Fitting a minibinder to an MBL fold metallo-hydrolase

The edge of a β-sheet poses a double chemical problem. Its backbone amides and carbonyls need hydrogen-bond partners, while the greasy side chains beside them need cover from water. Our target, an MBL fold metallo-hydrolase from Actinomycetes, offers such edges with charged loops nearby, and we approach it with a 66-residue minibinder. Every structure here is a model, and every effect on binding is computed rather than measured.

The target sequence: MLVTHLHADHFGGIVFLILDGQFRRRTIDLTVVGPPGTERRLNEAMEASFPGSTEVKRRFVVRVVEHRERTAWATHRFTALPFEVRHAAGAPSYALRVKNAESGSCIAYSGDTEWTDALLDAAQGTDLFLCEGYAHHPVRWHMDLTTLQTHRHRLETRHLLLTRLSPTALEADLSTWDVAHDALTLTV

The starting binder: MSLLIVVSMDRDGRDAVVLFGGNLWLVDGDSADYHKEQLRDLGDLFDYDIDVEVDDNRVTVTVRRR

Co-folded model of the target and the binder:
Amino acid sequence: MLVTHLHADHFGGIVFLILDGQFRRRTIDLTVVGPPGTERRLNEAMEASFPGSTEVKRRFVVRVVEHRERTAWATHRFTALPFEVRHAAGAPSYALRVKNAESGSCIAYSGDTEWTDALLDAAQGTDLFLCEGYAHHPVRWHMDLTTLQTHRHRLETRHLLLTRLSPTALEADLSTWDVAHDALTLTV
Amino acid sequence: MSLLIVVSMDRDGRDAVVLFGGNLWLVDGDSADYHKEQLRDLGDLFDYDIDVEVDDNRVTVTVRRR
Repeated sequence: MLVTHLHADHFGGIVFLILDGQFRRRTIDLTVVGPPGTERRLNEAMEASFPGSTEVKRRFVVRVVEHRERTAWATHRFTALPFEVRHAAGAPSYALRVKNAESGSCIAYSGDTEWTDALLDAAQGTDLFLCEGYAHHPVRWHMDLTTLQTHRHRLETRHLLLTRLSPTALEADLSTWDVAHDALTLTV
Repeated sequence: MSLLIVVSMDRDGRDAVVLFGGNLWLVDGDSADYHKEQLRDLGDLFDYDIDVEVDDNRVTVTVRRR
């Protein structure tokens, strides 16, 4: 599992996954690849939800690997490459470039970010770029459609797909954008 | 609201990436049964039916909003 940034609302699913595994006799390990400080923040969230839960003996290992700027983490199936972006989360925030080792198919995911030229490097030569389009006009810490439009021609991706739109973004003219719907399935 | 997107990474269907809860979930055909339980439990928290099936080295991730 790959984590882009350390907002507390993103850990709810991860915390539940770990706690459920402790109660259900899970034996298969979990790997979490996230920003520096991911392990500490997971332990804090677990203790806040269930005091003493970090001291329970597990039948599986939770392995935490920290992102290192533009340094690949790899399995035999995937390569993941993090690119630092512009989002305040109490730790560095990352866009992710994920390549399938066998097919060579490659995707990028912006996470939450303002525009940064690092996104050009993350998306370069990808089959798909999943990019937030959070707002219509510039807001701090998030991508807006006005700014993204001025840089859209610089993105060398086969398919730019907007993933996260707030109510203000939905007020824009979306006719020139490809916007994901919930439960979308696609092949790259 | 959490957006869920399934990306099949291999035209032979062996591997997928699932965007869910703002995180990327790497699903491979060798570990699909392992991921099936986790993604189903996460889907239950957010009112999705998420199913991961492996058939003949193909990973199918099916999603339905409840």

The binder's first strand pairs with target residues A183 to V188, and its third strand meets the target's L2. Between those edges, binder side chains cover a hydrophobic surface that includes the target's F78, L96, I107 and Y109. Each variant is built on the best design so far, which we call the reference, and compared with it.

We begin with V17→I, L26→A and V63→F, and computed binding goes down. Isoleucine at 17 keeps the target's F78 and I107 and adds V98, while position 63 stays against the target's A183. Alanine at 26 still meets F78 but no longer reaches the target's L2. That lost hydrophobic cover is a plausible cause, though the mutations are not separated. We keep the starting design.

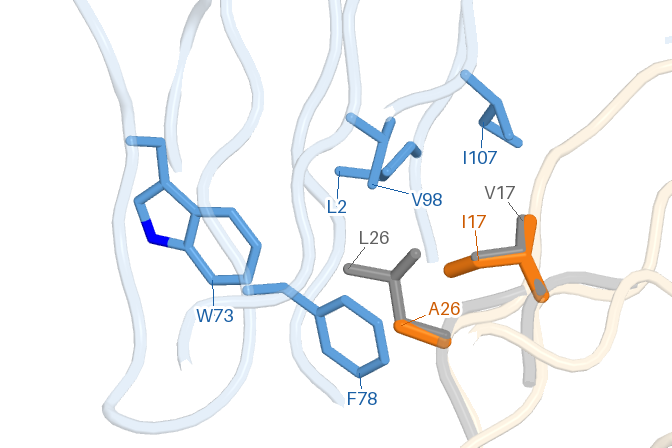
V17→I and L26→A near the target's L2, F78, V98 and I107, with old side chains gray, new ones orange and target residues blue. The close-ups each come from a single predicted structure, whose polar contacts are dashed; the text counts only contacts that most of the models share.

Next come A16→K, G22→D and Y34→W, which leave the ranking about where it was. Position 16 only grazes the target's F78 either way. The aspartate gains hydrogen bonds to the target's T4 and Y109 and a salt bridge to R164, but sits near the like charge of D112. Tryptophan gives up the tyrosine's hydrogen bonds to the target's R26 and D29 backbone and picks up L30 and F60. Gains and losses may cancel, and none of these mutations is kept.

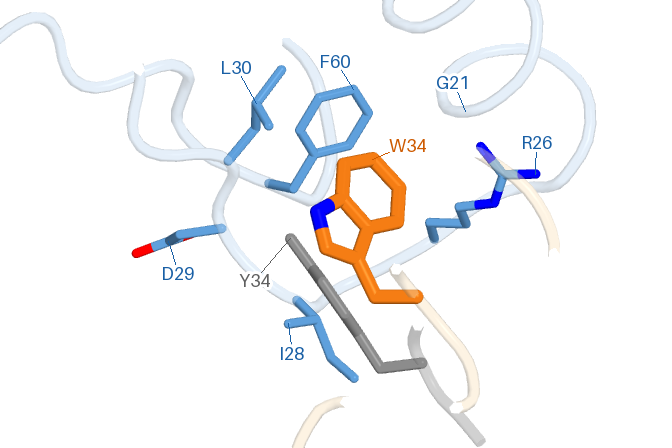
Y34→W among the target's R26, I28, D29, L30 and F60.

With D33→E alone, predicted affinity is essentially unchanged. Neither acid makes a lasting contact with the target from this helix position. Binder F46 newly touches the target's G13, to no evident effect, and the reference stands.

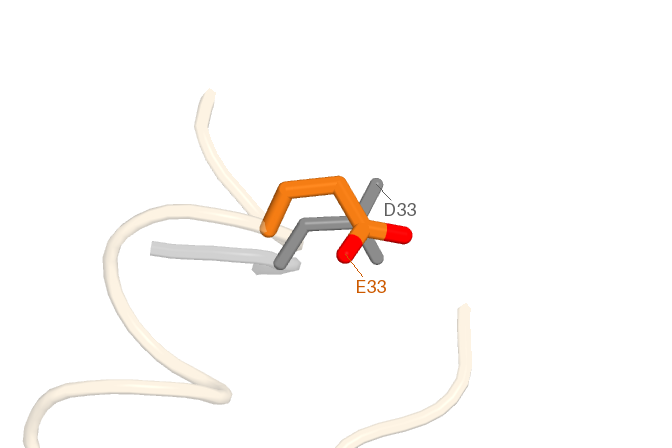
D33→E, with no target residue close enough to draw.

The combination L24→K, L42→N and R65→Y comes out far behind in the prediction. The variant cannot be placed reliably on the target, so we can read only the old contacts. Binder L24 lay against the target's L2, L96 and Y109, L42 against its G13, and R65 formed a salt bridge with its D182. Putting a charge into that hydrophobic patch is a likely cost, but either other mutation could contribute. We discard the set.

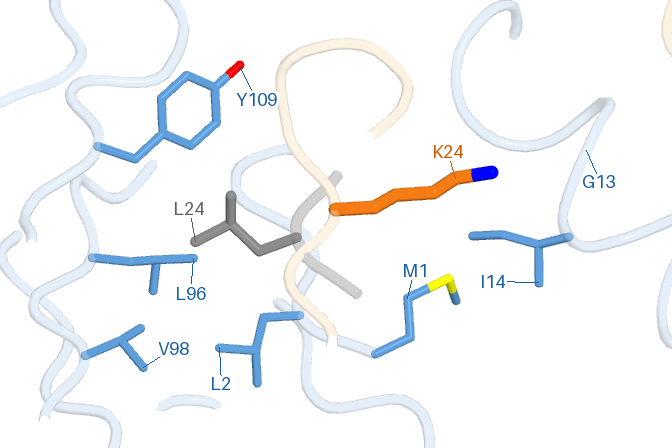
L24→K laid onto the earlier design's pose, near the target's L2, L96, V98 and Y109.

Now take L4→A, D30→E and D33→E, a variant that ranks higher. Alanine at 4 keeps the leucine's backbone hydrogen bonds to the target's D182, A183 and L184. Position 30 loses its hydrogen bond to the target's H76 and its salt bridge to R77, and 33 remains out of contact. Elsewhere, binder G22 and N23 gain hydrogen bonds to the target's H10, and binder Q38 to the backbone of I28, while binder R65 loses its salt bridge. The binder may be settling differently, but we cannot credit any one mutation. All three go into the new reference.

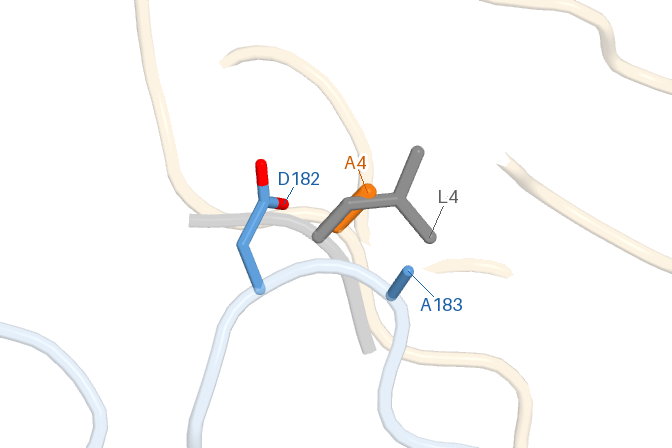
L4→A beside the target's D182 and A183.

W25→Y makes no real difference to computed binding. Tryptophan touched the target's M1, L17 and L30, and tyrosine retains only M1. Binder Q38 loses hydrogen bonds to the target's backbone, while binder R65 regains its salt bridge. The larger ring's reach appears dispensable, though the reference keeps it.

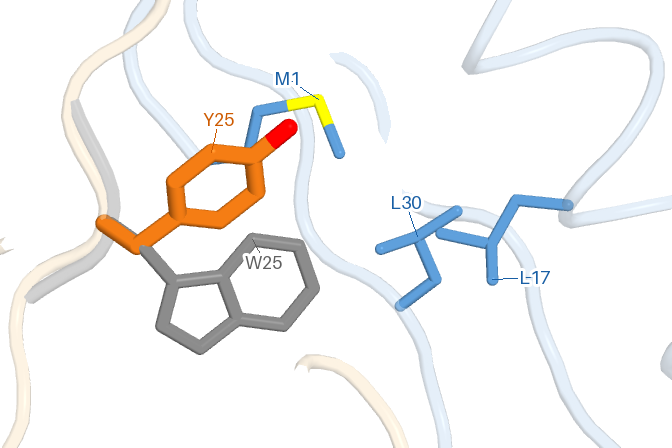
W25→Y near the target's M1, L17 and L30.

For R65→H, the prediction is level with the reference. The arginine only brushes the target's D182 in this background, and histidine makes a hydrogen bond to it. An exposed hydrogen bond competes with water, which may be why this one earns nothing. Arginine stays.

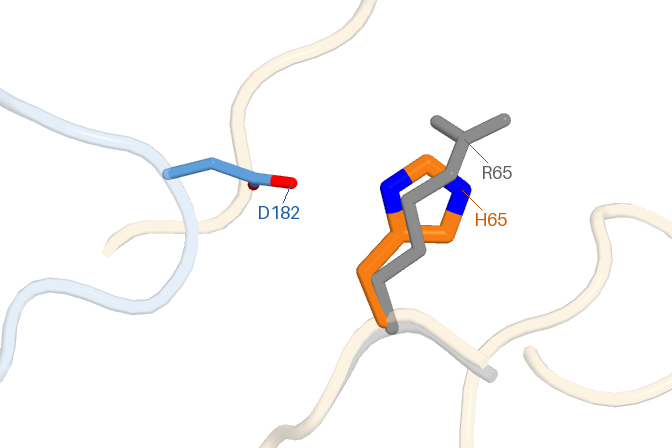
R65→H beside the target's D182.

E30→S also ranks about the same. The glutamate's faint contact with the target's R77 disappears, and binder L19 picks up the target's T163. An acid at 30 seems unnecessary here, but we have no gain to carry forward.

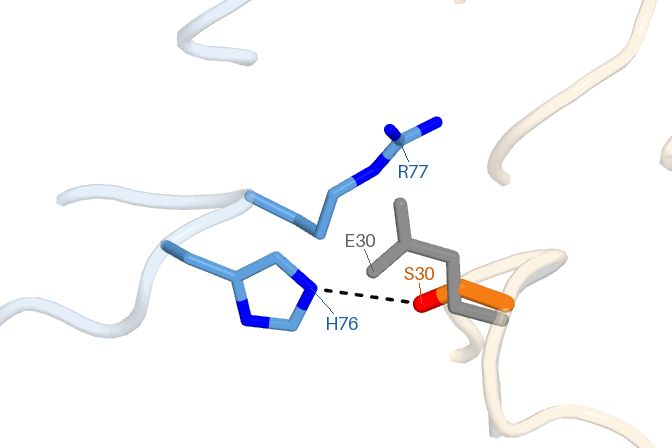
E30→S near the target's H76 and R77.

Then W25→H, and predicted affinity is higher. Like tyrosine, histidine keeps only the target's M1, and binder Q38 again loses its backbone hydrogen bonds. This time, however, binder L26 reaches the target's V98, and binder Y34 gains contact with L30 and a hydrogen bond to the backbone of T31. Perhaps the smaller ring lets its neighbours settle closer, since its own contacts do not explain the difference from tyrosine. Histidine joins the reference.

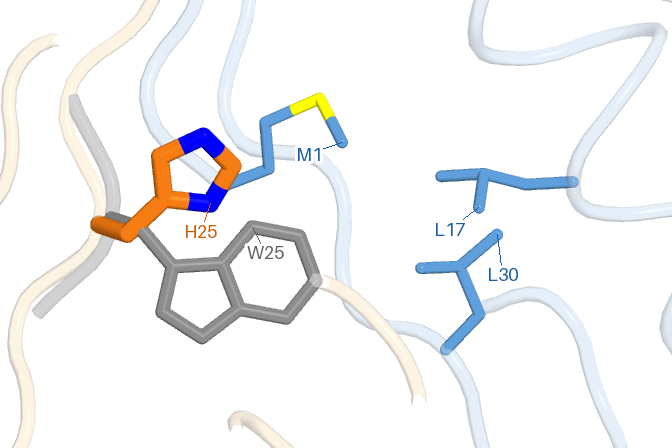
W25→H near the target's M1, L17 and L30.

S8→N is expected neither to help nor to hurt. Both residues lie against the target's T187 and pair with L186 and V188 through the backbone, which either side chain allows. Small shifts in neighbouring contacts bring no net gain, so serine remains.

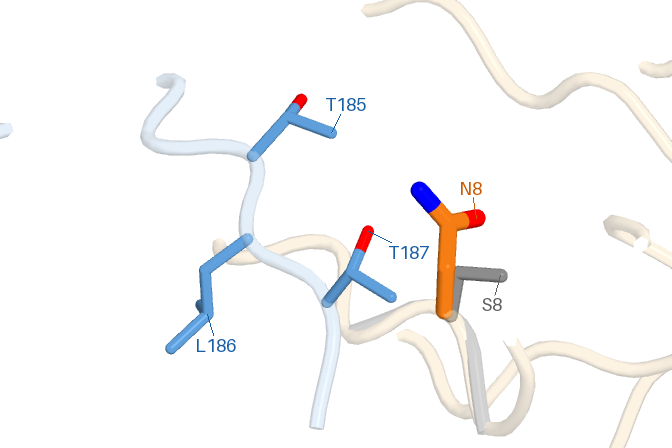
S8→N alongside the target's T185, L186 and T187.

Together, S2→P, V7→I and S8→N leave computed binding about even. Position 2 hardly meets the target's D182 before or after. Isoleucine adds the target's I107 to the valine's L128, L186 and V188, and asparagine now hydrogen-bonds to T187. Binder G22 meanwhile loses its bond to the target's H10. The reference is unchanged.

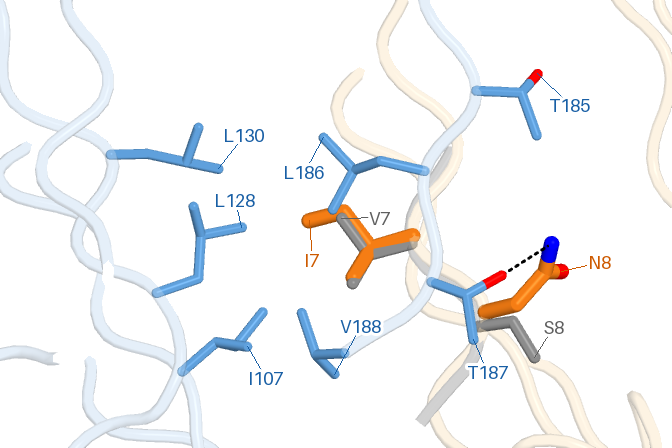
V7→I and S8→N near the target's I107, L128, L186, T187 and V188.

With L24→G, V27→F and V63→L, the design ranks far lower. Positions 27 and 63 keep much the same contacts. Glycine preserves the backbone pairing with the target's L2 but loses all side-chain contact with L2, L96 and Y109. Binder V17 also lets go of the target's F78, and binder L26 of V98. An emptied pocket and a floppier strand are the likely explanation, although this variant does not isolate position 24. It is dropped.

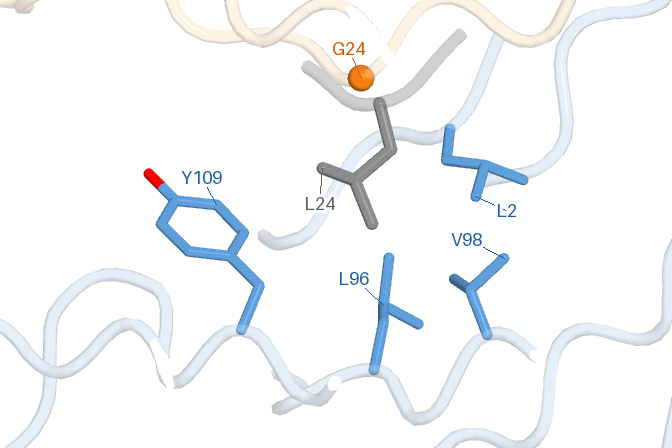
L24→G among the target's L2, L96, V98 and Y109.

On its own, V7→I holds predicted affinity steady. The extra carbon again reaches the target's I107 while the other contacts remain. Valine apparently fills this site well enough, and we keep it.

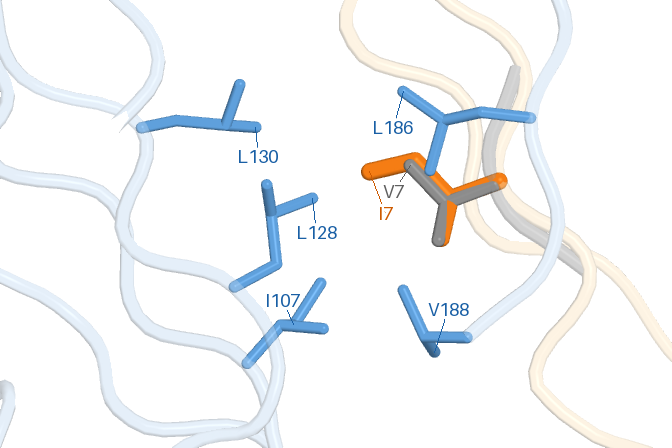
V7→I near the target's I107, L128, L186 and V188.

The set S8→N, G21→A and Q38→N comes out roughly level in the prediction. Strand pairing at 8 is intact, and position 21 still only skims the target's D9 and H10. The shorter amide at 38 keeps the target's L17 and exchanges M1 for a hydrogen bond to R26, while binder L24 loses side-chain contact with the target's L2. Nothing is carried forward.

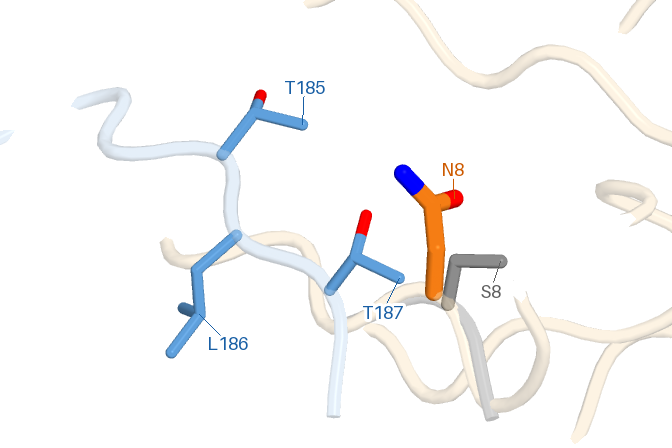
S8→N next to the target's T185, L186 and T187.

S2→P by itself has no clear effect on the ranking. Serine and proline both make only glancing contact with the target's D182, so this loop position probably contributes little. Serine stays.

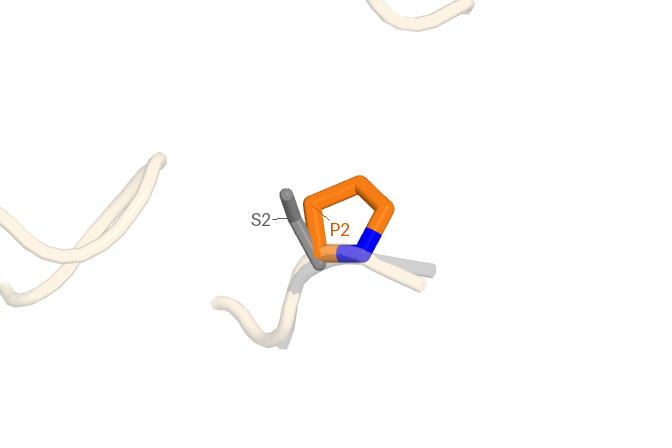
S2→P, with no target residue near enough to draw.

The best design overall therefore carries L4→A, W25→H, D30→E and D33→E. It ranks far higher than the start, and its interface is predicted with confidence.

Its sequence: MSLAIVVSMDRDGRDAVVLFGGNLHLVDGESAEYHKEQLRDLGDLFDYDIDVEVDDNRVTVTVRRR

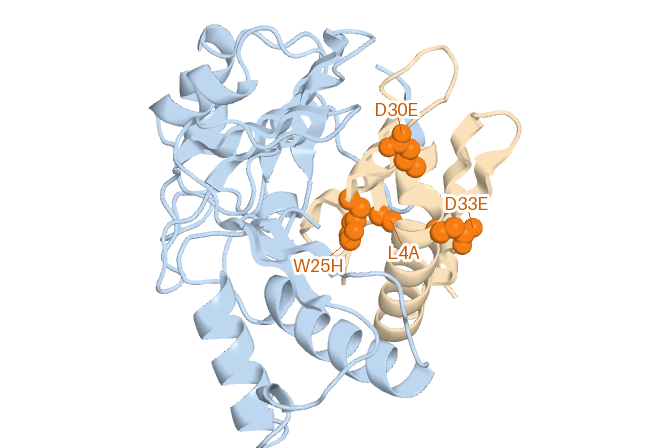
The final complex, with the target pale blue, the binder pale orange and side chains that differ from the start as orange spheres.

So what does this target want? The predictions favor a binder that pairs with both strand edges, through the backbone of binder positions 4, 6 and 8 on one side and 24 on the other. Alanine suffices at 4, and serine or asparagine at 8. Between the edges, the modelled interface rests on hydrophobic side chains: valine or isoleucine at 7, and binder M9, V17, L19, L24 and L26. Around them, binder D15 pairs with the target's R77, binder R14 with its E102, and binder Y34 lies along its I28 to T31, although of these three only position 34 was varied.

At 25, the predictions prefer histidine to the larger aromatic rings. They show little response to the single changes tried at 2, 30, 33 and 65, and an added contact often brings no predicted gain. What they warn against is shrinking or charging the hydrophobic centre. Each variant that replaces binder L24 falls far behind, and the one that trims L26 also ranks lower. Other mutations accompany those changes, but the safest reading is to keep both leucines.